# Minibinder variants against thioredoxin domain-containing protein 12

Target, thioredoxin domain-containing protein 12: MATAKLPKALFGFIFTKVSCFAFSGKDNGFGTSYVWAGSLESGLQIASQHQKPVMVIIHKSWCTACKNLKPKFADSAEIQSLSKHFVMVNLIDNEEPKSNTFAPDGTYIPRILFMSPKGQVDHDIYNVDGSSQHKYFYSRPEQIAKSMKRVIEKYKIQYTICVYLA

Starting minibinder: MTKEERDEAEVDRLMAEYLKKNGNPTLEDIMEAESAVYKEMKRRGASDLNKLFNRYFRKLLKQ

All structures and binding outcomes here were predicted by computation, and none was measured.

## Design 1: F53S

With F53S on the binder, predicted affinity fell far below that of the template (the best design so far, here the starting sequence). F53, in the binder's helix 3, had packed against target W62, and the serine variant could not be placed reliably on the target. Serine was probably too small and polar to cover the tryptophan ring.

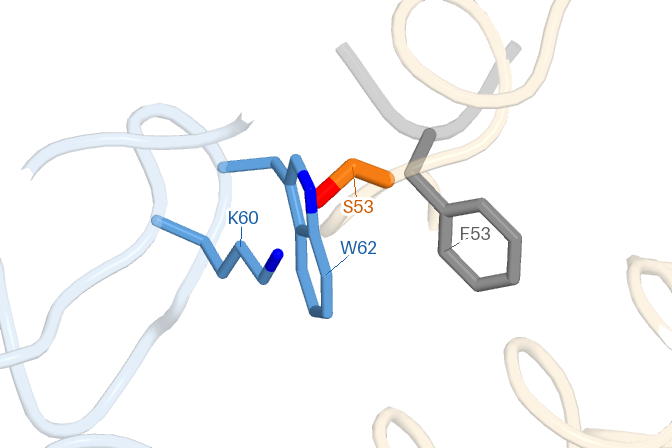
F53S overlaid on the template's pose, with the old side chain gray, the new one orange, and target K60 and W62 blue. Dashes in these pictures mark polar contacts in a single prediction; only those that persist from model to model count as bonds in the text.

## Design 2: V11F/N50A

V11F/N50A gave a binder predicted to be looser than the template. Binder V11, in helix 1, had no consistent target contact, while N50, in helix 3, had hydrogen-bonded to target W62 and N94 and packed against W62 and D93. Alanine cannot make those hydrogen bonds, but the variant's position was uncertain and neither change was tested alone.

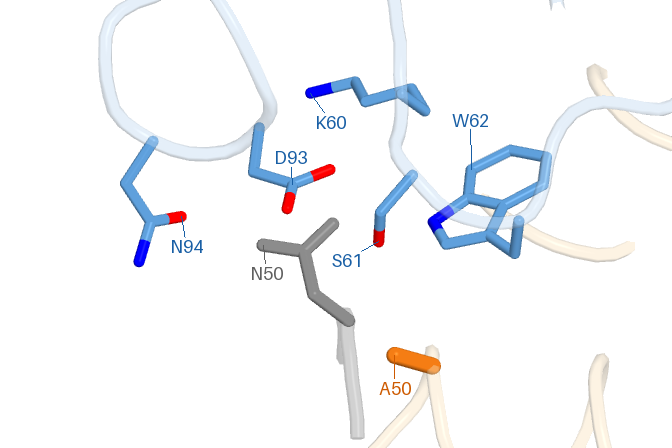
N50A near target W62, D93 and N94.

## Design 3: E32R/F57Y

Carrying E32R/F57Y, the binder formed a far weaker predicted interaction than the template. Binder E32, in helix 2, had hydrogen-bonded to target H134, and F57, in helix 3, had rested against target W62 and K67. No dependable binding mode emerged. Either the reversed charge beside the histidine or the added ring hydroxyl could have contributed.

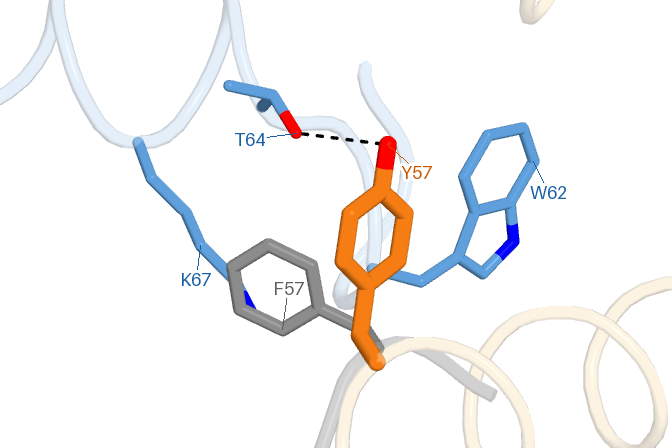
F57Y near target W62, T64 and K67.

## Design 4: E28R/K39A

Introducing E28R/K39A into the template sharply lowered its predicted affinity. In the binder's helix 2, E28 had hydrogen-bonded to target S131 and H134, whereas K39 had no regular partner. Arginine cannot accept hydrogen bonds as a carboxylate does, which offered one possible reason, although the complex was poorly defined and K39A could not be excluded.

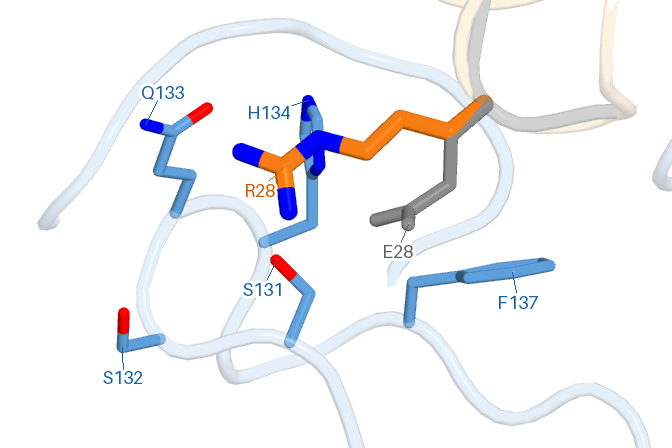
E28R overlaid on the template's pose, near target S131, H134 and F137.

## Design 5: E28Y/Y38K

Here E28Y/Y38K lowered predicted binding far below the template's. The binder's helix 2 gave up both the carboxylate that had met target S131 and H134 and the Y38 ring that had lain against target W62. A flexible, charged lysine may have replaced that ring poorly, but there was no reliable structure to separate the effects.

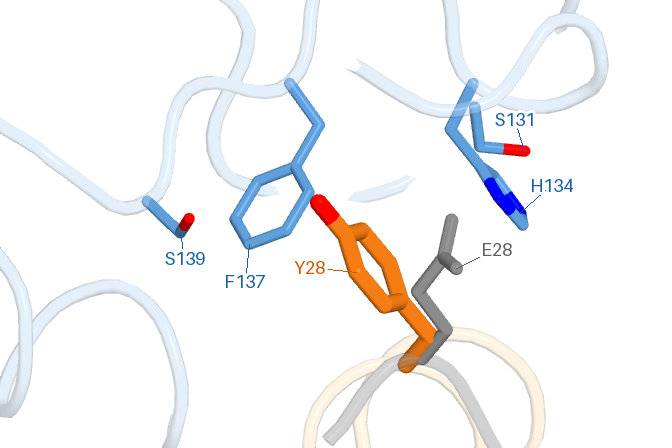
E28Y overlaid on the template's pose, near target S131, H134 and F137.

## Design 6: Y38R/F57Y

With Y38R/F57Y on the binder, computed affinity decreased greatly relative to the template. Binder Y38 and F57 had approached target W62 from different helices, and F57 had also touched target K67. Both changes added polarity around the tryptophan, perhaps disturbing its packing, though the variant's placement remained uncertain.

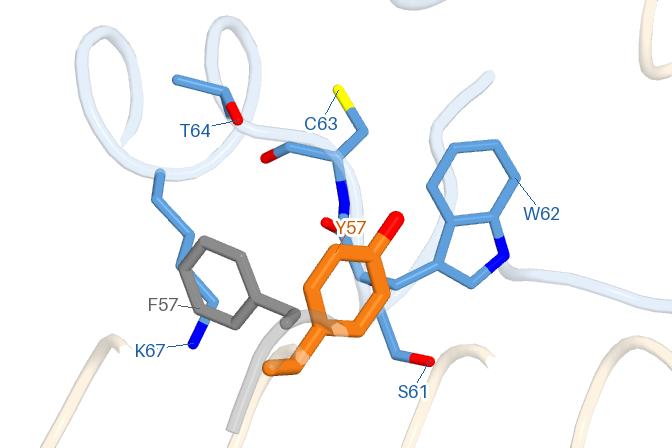
F57Y overlaid on the template's pose, near target W62, C63 and K67.

## Design 7: E34V/N54M

E34V/N54M produced a binder predicted to be much looser than the template. Binder E34, in helix 2, had packed against target W62 and T64 and hydrogen-bonded to the backbone and side chain of T64. Binder N54, in helix 3, had hydrogen-bonded to target S61 and touched W62. Nonpolar replacements could not supply these bonds, which may explain why no convincing complex appeared.

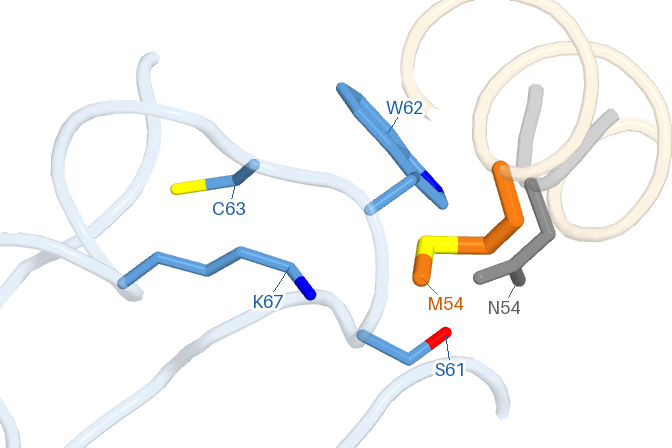
N54M overlaid on the template's pose, near target S61 and W62.

## Design 8: Y38M/N50S

Carrying Y38M/N50S, the binder had a far weaker modelled interaction than the template. Its orientation on the target was unresolved. Methionine lacked the flat face that binder Y38 had offered target W62, and serine may have been too short to bridge target W62 and N94 as binder N50 had. Either could have mattered.

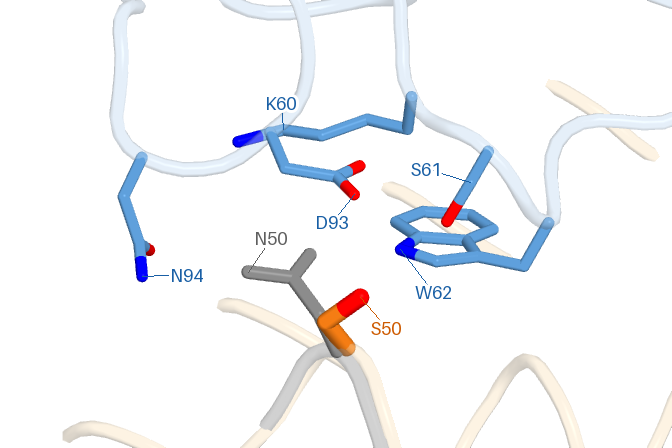
N50S overlaid on the template's pose, near target W62, D93 and N94.

## Design 9: L27W

Introducing L27W into the template lowered its predicted affinity. L27, near the start of the binder's helix 2, had packed against target T64 and A65. The larger tryptophan may have fitted poorly against this target helix, though the prediction was too uncertain to show a clash.

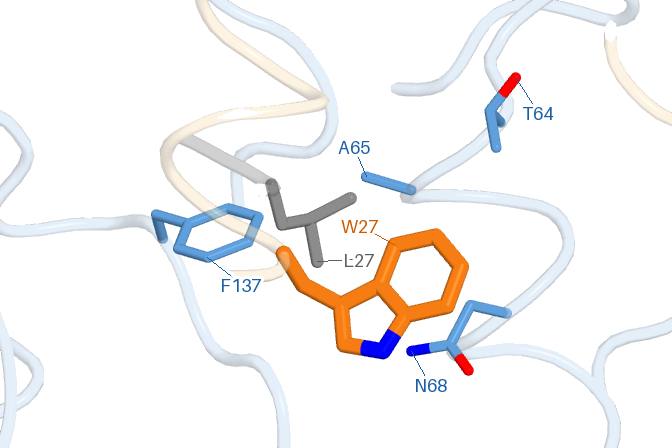
L27W near target T64, A65 and N68.

## Design 10: E32T/F53Q

Here E32T/F53Q greatly reduced predicted binding relative to the template. No trustworthy new contacts could be read. Threonine may have fallen short of target H134, the partner of binder E32, while glutamine put a polar amide where binder F53 had covered target W62. The result agreed with F53S without isolating position 53.

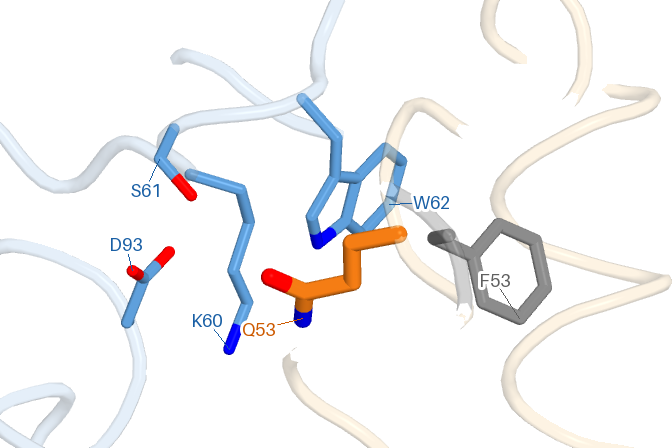
F53Q overlaid on the template's pose, near target K60 and W62.

## Design 11: E34H

With E34H on the binder, predicted affinity dropped far below the template's. This single change showed that position 34 mattered in its own right. The variant had no well-defined placement, but histidine probably lacked the reach and geometry with which glutamate had hydrogen-bonded to target T64.

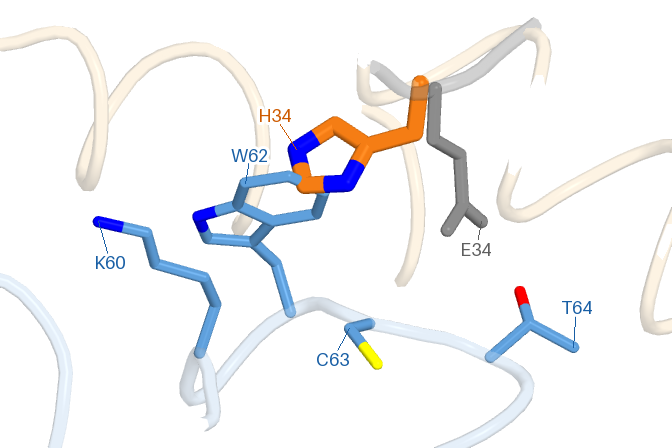
E34H overlaid on the template's pose, near target W62, C63 and T64.

## Design 12: N50L

N50L yielded a binder expected to be looser than the template. Leucine is close to asparagine in size but lacks the amide that had bonded to target W62 and N94. Those bonds may have been lost without compensating packing, although the new arrangement could not be established.

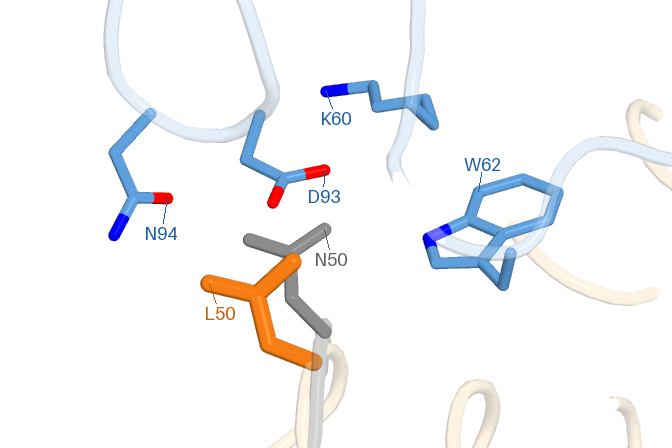
N50L near target W62, D93 and N94.

## Design 13: M31I/E34A

Carrying M31I/E34A, the binder made a much weaker predicted interaction than the template. M31, in the binder's helix 2, had lain against the rings of target Y108, H134 and F137, where a shorter, branched isoleucine might adapt less well. Alanine also removed the carboxylate that had held target T64. The complex was uncertain, and the loss could not be apportioned.

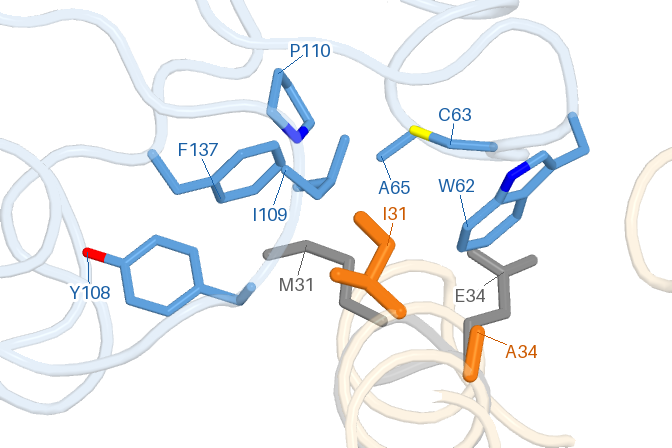
M31I/E34A overlaid on the template's pose, near target W62, Y108 and F137.

## Design 14: E34R

Introducing E34R into the template lowered its computed affinity steeply. Arginine is a long, positive hydrogen-bond donor, whereas binder E34 had offered an acceptor to target T64. No reliable binding mode was found, but every design that replaced this glutamate had fared far worse, suggesting a need for its carboxylate.

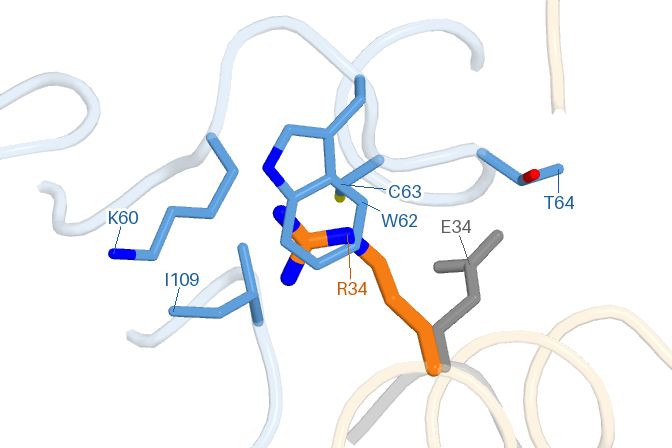
E34R overlaid on the template's pose, near target W62, T64 and I109.

## Design 15: M31Y/S35I

Here M31Y/S35I left predicted binding far below the template's. Binder M31 and S35, a turn apart on helix 2, had both touched target Y108. Enlarging them together may have crowded that target loop, though the variant could not be positioned with confidence. The starting sequence was still the template.

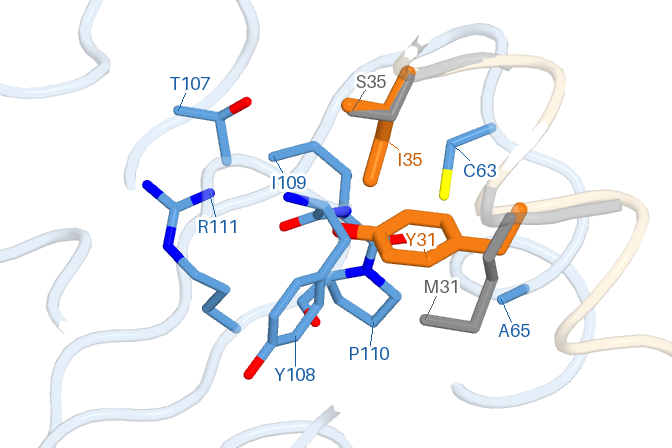
M31Y/S35I overlaid on the template's pose, near target T107, Y108 and I109.

## Design 16: N50I/F53M

With N50I/F53M on the binder, predicted affinity increased relative to the template. Binder I50 kept the packing against target D93 but lost asparagine's contacts with W62 and N94. Binder M53 still lay against target W62, and binder F57 gained contact with target C63.

Methionine, unlike serine or glutamine, preserved a nonpolar surface, and its flexibility may have let helix 3 settle differently. The hydrogen bonds of binder N50 were dispensable in this combination, even though N50L alone had fared worse. Neither change could be credited separately, and both were carried forward.

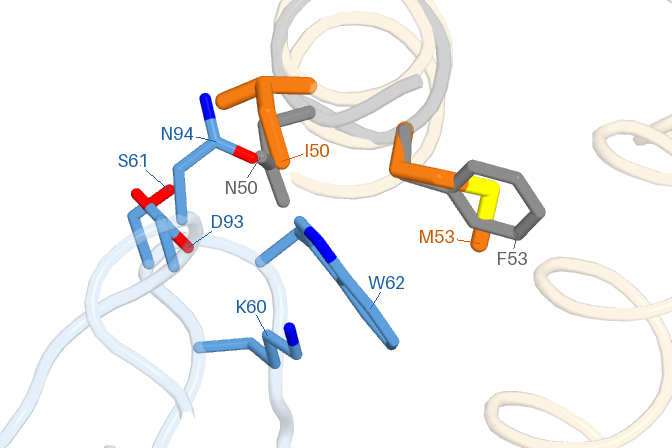
N50I/F53M near target W62, D93 and N94.

## Design 17: L27D

L27D gave a binder predicted to be tighter than the N50I/F53M template. In that template, binder L27 had packed against target A65 and N68; aspartate hydrogen-bonded to N68 instead. Taken with L27W, this suggested that a short polar partner suited this part of the target helix better than bulk. L27D joined the template.

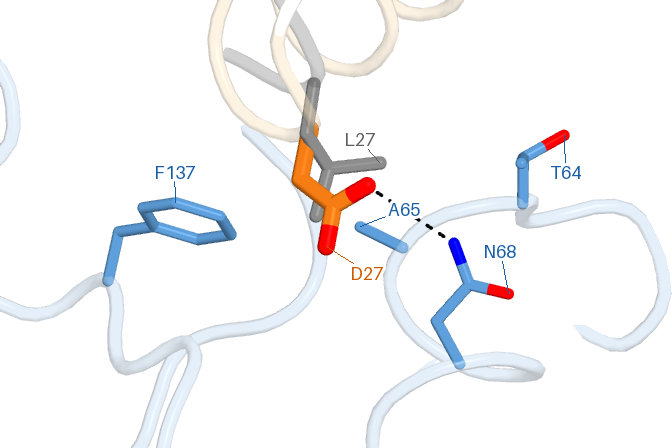
L27D near target T64, A65 and N68.

## Design 18: F57Y

Carrying F57Y, the binder formed a weaker predicted interaction than the updated template. Binder F57 had packed against target W62, C63, T64 and K67, whereas tyrosine retained only W62 and K67. Accommodating the hydroxyl probably shifted the ring away from C63 and T64. The template kept its phenylalanine.

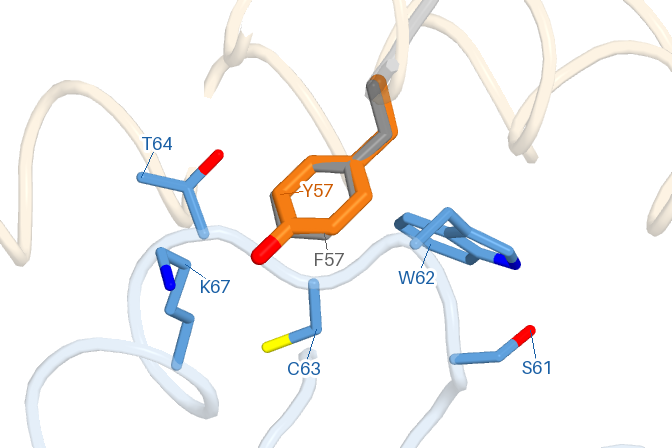
F57Y near target W62, C63, T64 and K67.

## Design 19: I30W/K39E

Introducing I30W/K39E into the template greatly raised its predicted affinity. In the binder's helix 2, W30 packed against target T64 as isoleucine had, while E39 hydrogen-bonded to target T107, where lysine had made no lasting contact. Elsewhere, binder S35 gained a hydrogen bond to the backbone of target I109, binder D27 gained packing against target N68, and binder E28 lost its hydrogen bond and packing with target H134.

The broader ring and the new acceptor may together have reseated helix 2 along the target, but their shares were not separated. Both changes were kept.

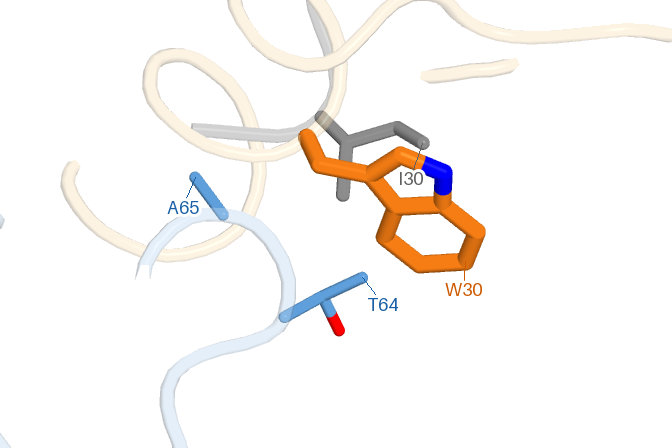
I30W near target T64 and A65.

## The resulting design: L27D/I30W/K39E/N50I/F53M

The best design of the series was predicted to bind far more strongly than the starting sequence. Its interface was modelled with confidence and also included a salt bridge from binder D27 to target K72 and packing of binder L61 against target K67.

Final sequence: MTKEERDEAEVDRLMAEYLKKNGNPTDEDWMEAESAVYEEMKRRGASDLIKLMNRYFRKLLKQ

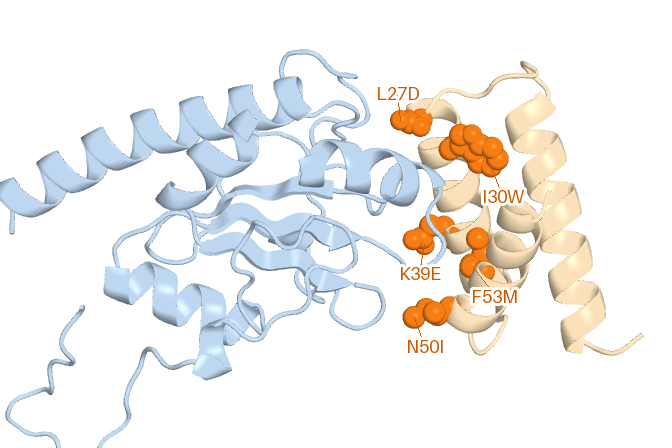
The whole final complex, with the target pale blue, the binder pale orange and the side chains that differ from the start as orange spheres.

## What this target wants from a binder

The predictions favored a largely nonpolar surround for target W62, supplied by binder Y38, M53 and F57, with binder N54 hydrogen-bonding to target S61 alongside. Position 53 appeared to need a sizeable hydrophobic side chain, and position 57 preferred phenylalanine to tyrosine. Isoleucine at 50 was favored together with methionine at 53, the only setting in which it was tried.

On helix 2, the clearest preference was for glutamate at 34, bonded to target T64. The favored binder also placed a short acid at 27 toward target N68 and K72, a flexible methionine at 31 among target Y108, H134 and F137, and a small serine at 35 beside the backbone of target I109. Tryptophan at 30 and glutamate at 39, meeting target T64 and T107, were favored as a pair.

Single changes argued against histidine or arginine at binder position 34, serine at 53, tryptophan at 27, leucine at 50 and tyrosine at 57. Replacing binder E28, M31, E32, S35, Y38 or N54 also went with much weaker predicted binding, but always alongside another change, so the case for keeping each was less certain.